# Mutations in a minibinder against acylphosphatase

The binder covered a patch of acylphosphatase, from the Terrabacteria group, made up of one face of a helix, the glycine-rich loop leading into it, a proline-containing loop and the C-terminal tail. The binder itself was a helical protein of 87 residues. All structures and outcomes described here were computed, and none was measured.

Target sequence: MKKIRIQVQGRVQGVGFRYTTKLLADRMGIQGSVKNESDGSVTIEAIGEEKQVDAFVEAVKDSPSPSGKVTSTKIQEDPSIKERTSFDVEYGY

Starting binder sequence: SKLKISEKEVEKIADDIIKIKEKNPNADVDEFMQKSPYLQRVVSYVFKEKPERLIILIADLNGIAKGLIPEGEILSHVRTAIEIVLQ

Predicted starting complex, target first:
């Protein structure tokens, strides 16, 4: 199991990015979460088999939403990410 | 093979959006998609079959989220957007 945190910059809020990221993750067998950050970025936690996680990252870079655009990503492996049974969209507070 | 969605289901999507905004005035496109099951069916179909067309639905939902569409016009905007993306 590979566990990563992806910080996504770009036009990624208000464009259906979080929900389409969930649809992508569900199709690829990825568990985790996606949430908006106050600075306009999006944070993704992704958990799954290494090949599937790597493919998911490449798809995120291309934006799962056609209304979004990803301008940069920062990816950090983080084994402390809590395991989940699903991929969930998180709403702010 | 096309997704079939009835006028009653379209009406339910519009009602869901209205209720979501009543409960959270800051609700956005993602919250509409997460909390409306019939909208989820449309979005999932279009994402799989015609992903570029989601631009039209997202633009419509974003206008609603930003309060640019009066409540009494939400149903007609939703119906039109769904008809276009499912053609």
């Amino acid at each position: 199991m590979k566990k990563i945190r992806i910080q996504v910059q770009g036009r990624v809020q208000g464009v259906g990015f979080r929900y389409t990221t969930k649809l992508l993750a569900d199709r690829m067998g990825i568990q985790g979460s996606v949430k908006n950050e106050s600075d306009g970025s999006v944070t993704i936690e992704a958990i799954g088999e290494e090949k599937q996680v790597d493919a998911f990252v490449e798809a995120v870079k291309d934006s799962p939403s056609p209304s979004g655009k990803v301008t940069s990503t920062k990816i950090q492996e983080d084994p402390s990410i809590k395991e989940r049974t699903s991929f969930d969209v998180e709403y702010g507070y | 093979s096309k997704l079939k969605i009835s006028e009653k289901e379209v009406e339910k999507i519009a009602d869901d959006i209205i209720k979501i905004k009543e409960k959270n005035p800051n609700a956005d496109v993602d919250e509409f998609m997460q909390k409306s099951p019939y909208l989820q069916r449309v979005v999932s179909y279009v994402f799989k079959e015609k992903p570029e067309r989601l631009i039209i639905l997202i633009a419509d939902l974003n206008g609603i989220a930003k309060g640019l569409i009066p409540e009494g016009e939400i149903l007609s905007h939703v119906r039109t957007a769904i008809e276009i993306v499912l053609q």

At the start, binder helix 2 lay against target Gly16, Arg18, Tyr19 and Tyr91, helix 3 followed the target helix from Tyr19 to Arg27, and helix 4 met target Val15, Pro66 and Ser67. Each mutant was made from, and compared with, the working design, meaning the best design up to that point.

Mutant 1. K48F and N62Q together came out ahead in the prediction. Lys48, in binder helix 3, had made no lasting contact, whereas Phe48 lay against target Leu23 and Arg27, whose hydrocarbon portions suit an aromatic ring. In helix 4, Asn62 had only grazed target Gly14, and the longer Gln62 hydrogen-bonded to its backbone. Binder Asp30 also gained a bond to the backbone of target Gly16. Neither mutation could be credited alone, and both entered the working design.

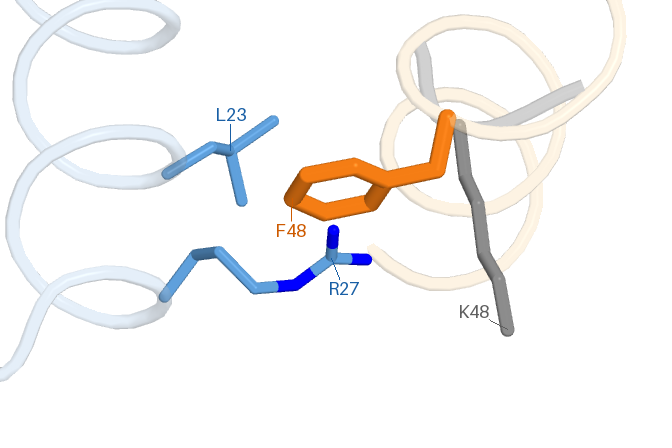
K48F beside target Leu23 and Arg27, with the old side chain in gray, the new one in orange and target residues in blue. Only one of the repeated predictions is pictured each time, with dashes for its possible hydrogen bonds; the text goes by what most predictions agree on, which may be fewer bonds.

Mutant 2. I58M lowered the predicted affinity. Ile58, in binder helix 4, had rested on target Val15 and Ser67, while methionine only brushed these residues, Thr20 and Pro66. Despite new hydrogen bonds elsewhere, the flexible chain probably filled this spot less well than the branched one.

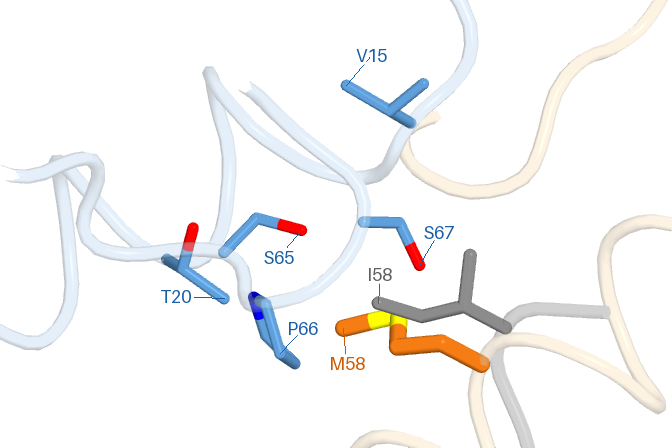
I58M among target Val15, Thr20, Pro66 and Ser67.

Mutant 3. D30E fell far behind in the prediction. Asp30, in binder helix 2, had hydrogen-bonded to the backbone of target Gly16, Arg18 and Tyr19 and formed a salt bridge with Arg18. Glutamate kept the salt bridge, but its backbone partners became Gly16, Phe17 and Arg18. Since the charge was unchanged, the extra methylene group probably spoiled a close geometric fit.

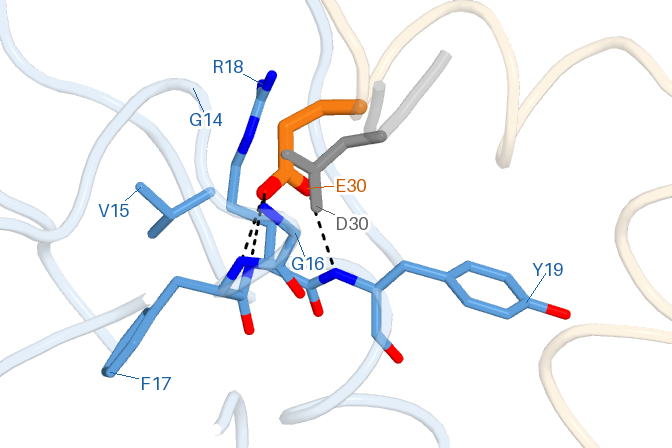
D30E with the target stretch from Gly14 to Tyr19.

Mutant 4. With M33V, predicted affinity was lower. Both side chains touched target Tyr19 from binder helix 2, but binder Asp30 lost its bond to target Gly16, and binder Ile58 lost contact with target Ser67. The shorter valine, which is also less suited to helices, may have changed how the binder sat.

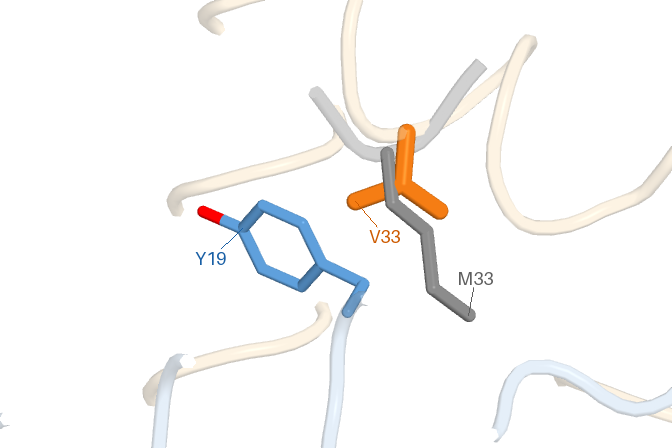
M33V next to target Tyr19.

Mutant 5. E31L left the prediction about level. Leucine lay against target Tyr91 from binder helix 2, as glutamate had, suggesting that this contact did not depend on charge. The working design kept Glu31.

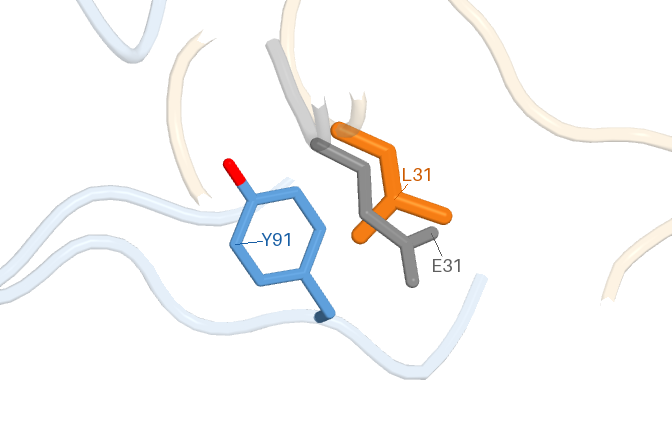
E31L next to target Tyr91.

Mutant 6. I55F made little difference to predicted affinity. Either residue at this helix 4 position leaned on target Pro66, and binder Ile58 now reached that proline too. The larger ring apparently added nothing useful, so Ile55 stayed.

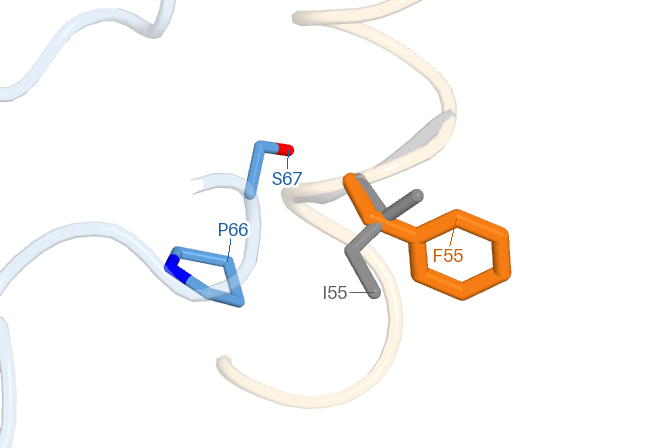
I55F near target Pro66 and Ser67.

Mutant 7. Predicted affinity was far lower with D30Y. The mutant could not be placed reliably on the target, so its contacts were unknown. A bulky, neutral ring presumably could not replace the carboxylate that had engaged the target backbone and Arg18.

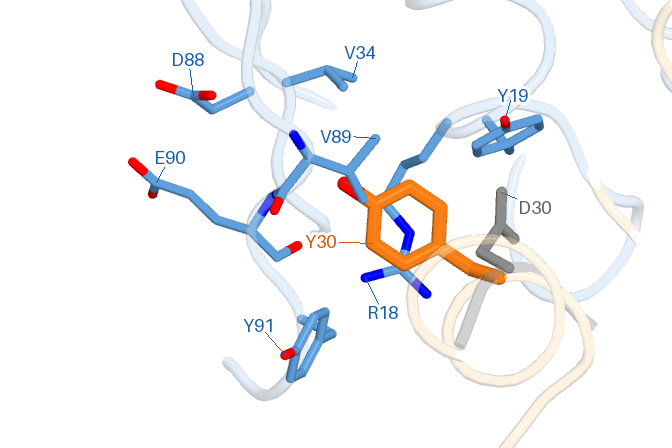
D30Y laid onto the earlier design's pose, near target Arg18, Tyr19, Val89 and Tyr91.

Mutant 8. The pair V43A and I55T came out behind in the prediction. Val43, in binder helix 3, had sat against target Tyr19, whereas alanine merely skimmed target Leu23. Thr55 kept the contact with target Pro66, although with a smaller, more polar side chain. Reduced hydrophobic contact at either position could have been responsible.

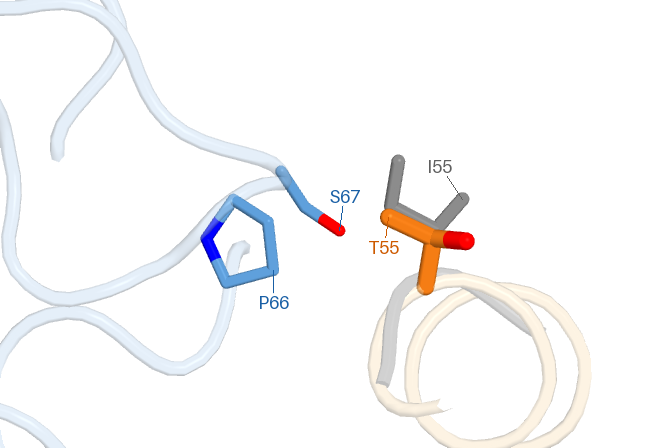
I55T near target Pro66 and Ser67.

Mutant 9. D28W lowered predicted affinity sharply. Asp28, in a binder loop, had formed a salt bridge with target Arg18, and tryptophan instead lay against target Gly14. Contact with a glycine was probably poor compensation for the lost charge pairing.

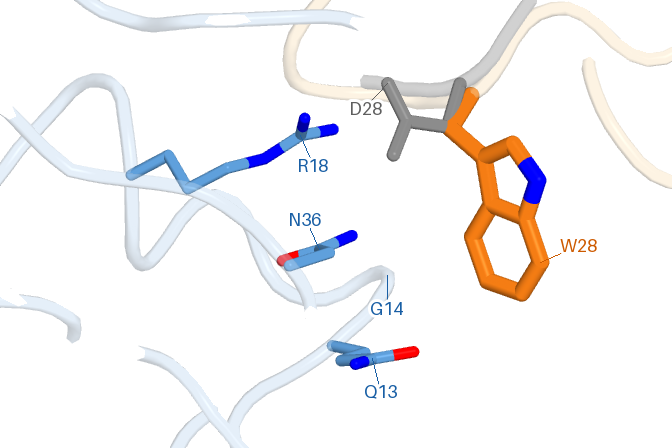
D28W with target Gln13, Gly14, Arg18 and Asn36.

Mutant 10. R41K came out roughly even in the prediction and was not carried forward. Neither residue at this helix 3 position made a persistent contact with the target, and the positive charge was preserved.

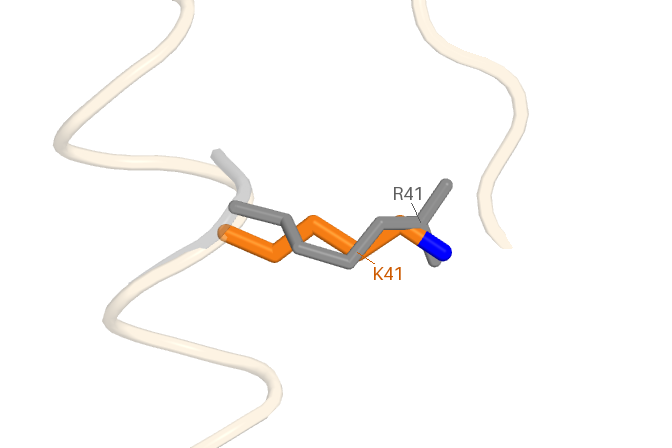
R41K, with no target residue close enough to be drawn.

Mutant 11. D30F came out far behind in the prediction. As with tyrosine, no reliable placement on the target emerged. The phenylalanine side chain can form neither the hydrogen bonds nor the salt bridge of Asp30. Taken with D30E and D30Y, this suggested that the site needed both a carboxylate and a short side chain.

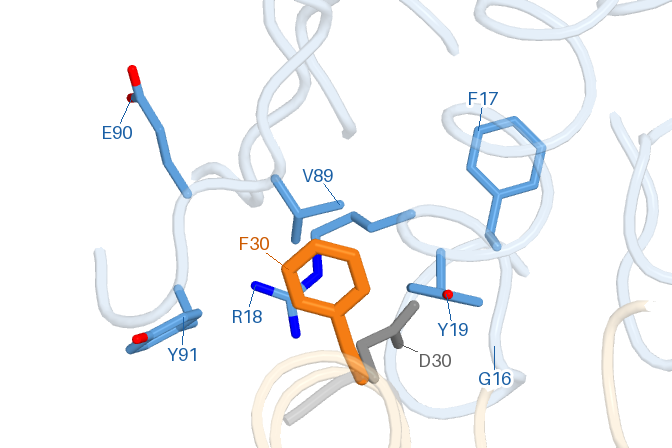
D30F laid onto the earlier design's pose, near target Gly16 to Tyr19 and Val89 to Tyr91.

Mutant 12. Combining K35H with V43A gave a lower predicted affinity. Lys35, in binder helix 2, had lain against target Tyr91, but histidine found no stable partner. Ala43 again failed to reach target Tyr19, and binder Asp30 lost its bond to target Gly16. Both mutants containing V43A had fallen behind, which cast suspicion on it, although it was never tested alone.

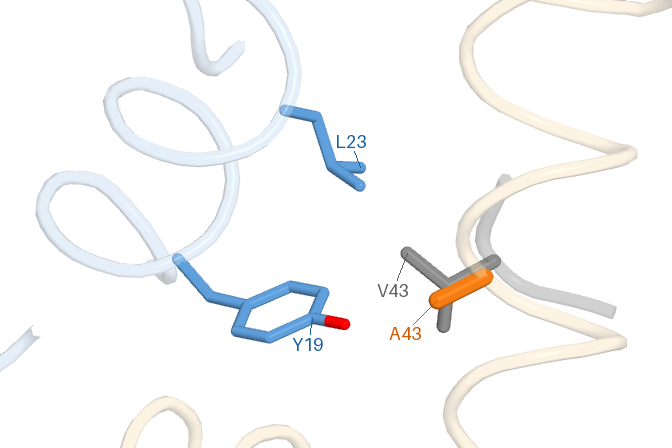
V43A with target Tyr19 and Leu23.

Mutant 13. After S44I, predicted affinity was essentially unchanged. Ser44, in binder helix 3, had scarcely reached target Leu23, and isoleucine made fuller contact with it. The contacts did not explain why this hydrophobic pairing brought no gain. Ser44 was retained.

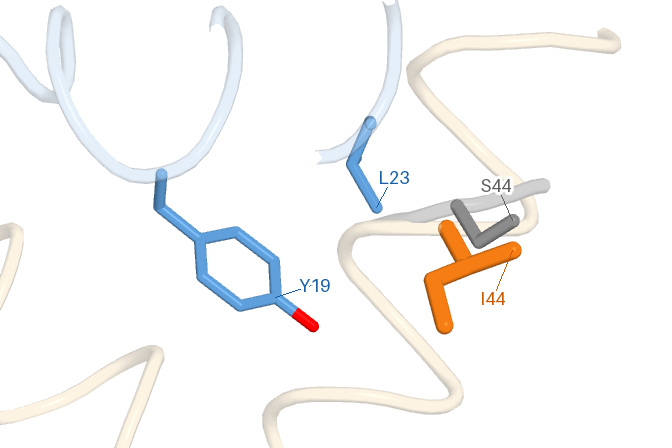
S44I beside target Tyr19 and Leu23.

Mutant 14. F48Y finished behind the working design in the prediction. Tyrosine kept the contacts with target Leu23 and Arg27 and added a hydrogen bond to the Leu23 backbone, so the contacts alone did not account for the result. One possibility was that stripping water from the hydroxyl cost more than the new bond repaid.

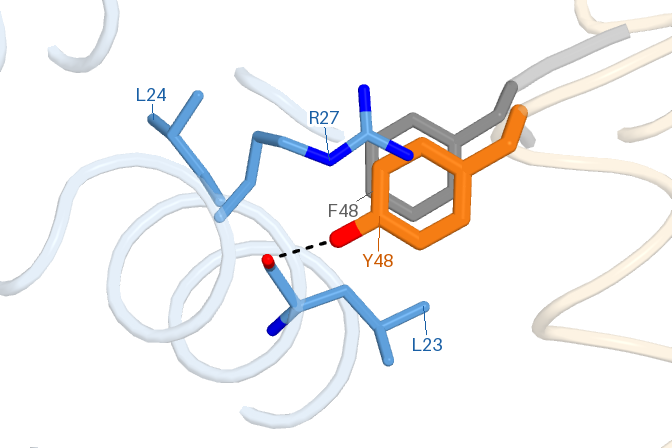
F48Y with target Leu23, Leu24 and Arg27.

Mutant 15. Predicted affinity was higher with Q34D. In the working design, Gln34 of helix 2 had touched only target Tyr91. Aspartate fitted against target Tyr19, Val89 and Tyr91 and hydrogen-bonded to Tyr91. Binder Asp28 gained contact with target Gly14, while binder Asp30 lost its salt bridge with target Arg18. The closer fit between the target's helix and tail apparently outweighed that loss, and Q34D joined the working design.

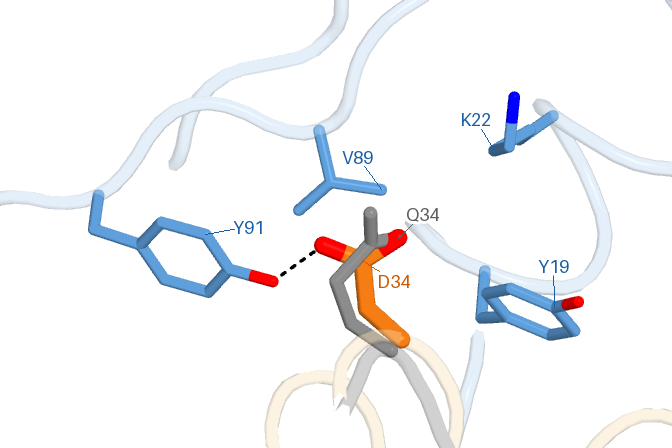
Q34D among target Tyr19, Lys22, Val89 and Tyr91.

Mutant 16. D34E with S44D came out behind in the prediction. Glu34 still touched target Tyr91 but lost the hydrogen bond to it and the contacts with Tyr19 and Val89. Asp44 hydrogen-bonded to target Tyr19 and lay against Leu23. Binder Asp30 regained its salt bridge, while binder Asp28 and Phe47 lost contact with target Gly14 and Pro64, respectively. Extra length at position 34, a charge beside a leucine, or both may have been at fault.

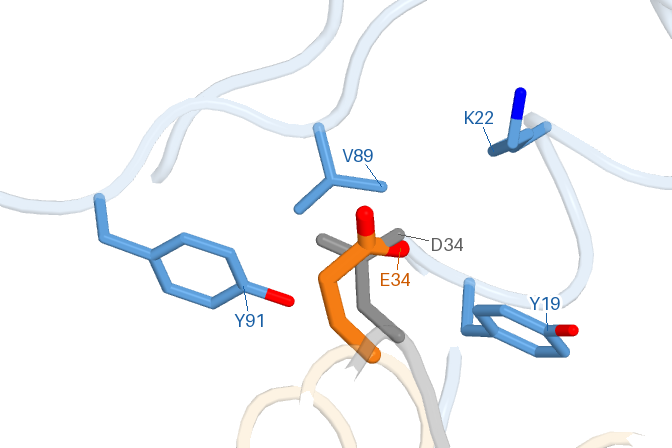
D34E among target Tyr19, Lys22, Val89 and Tyr91.

The best design overall carried Q34D, K48F and N62Q. It came out far ahead of the start in the prediction, and its interface was modelled with confidence.

Final binder sequence: SKLKISEKEVEKIADDIIKIKEKNPNADVDEFMDKSPYLQRVVSYVFFEKPERLIILIADLQGIAKGLIPEGEILSHVRTAIEIVLQ

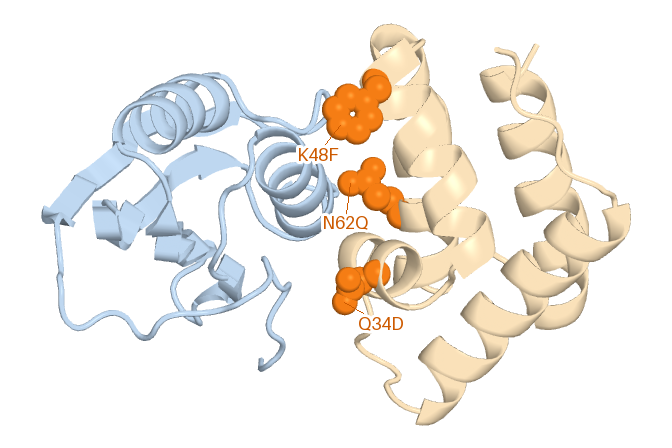
The whole final complex, with the target in pale blue, the binder in pale orange and the side chains that differ from the start as orange spheres.

Against this target, the predictions most strongly favored keeping aspartate at binder positions 28 and 30. In the final design, Asp28 paired with target Arg18, and Asp30 bonded to the target backbone from Gly16 to Tyr19. Aromatic replacements at either position were heavily disfavored, as was even glutamate at 30. Aspartate was also preferred at binder position 34, against target Tyr19, Val89 and Tyr91.

Around these acidic residues, the predictions favored well-fitted hydrophobic side chains: Met33 and probably Val43 on target Tyr19, Phe48 on target Leu23 and Arg27, and Ile58 on target Val15 and Ser67. Binder Gln62 reached the backbone of target Gly14, although its own contribution was not isolated. The changes to avoid were a shorter, branched residue at 33, a hydroxyl on the ring at 48 and flexible methionine at 58. Adding hydrophobic surface at binder positions 31, 44 or 55 brought no predicted gain.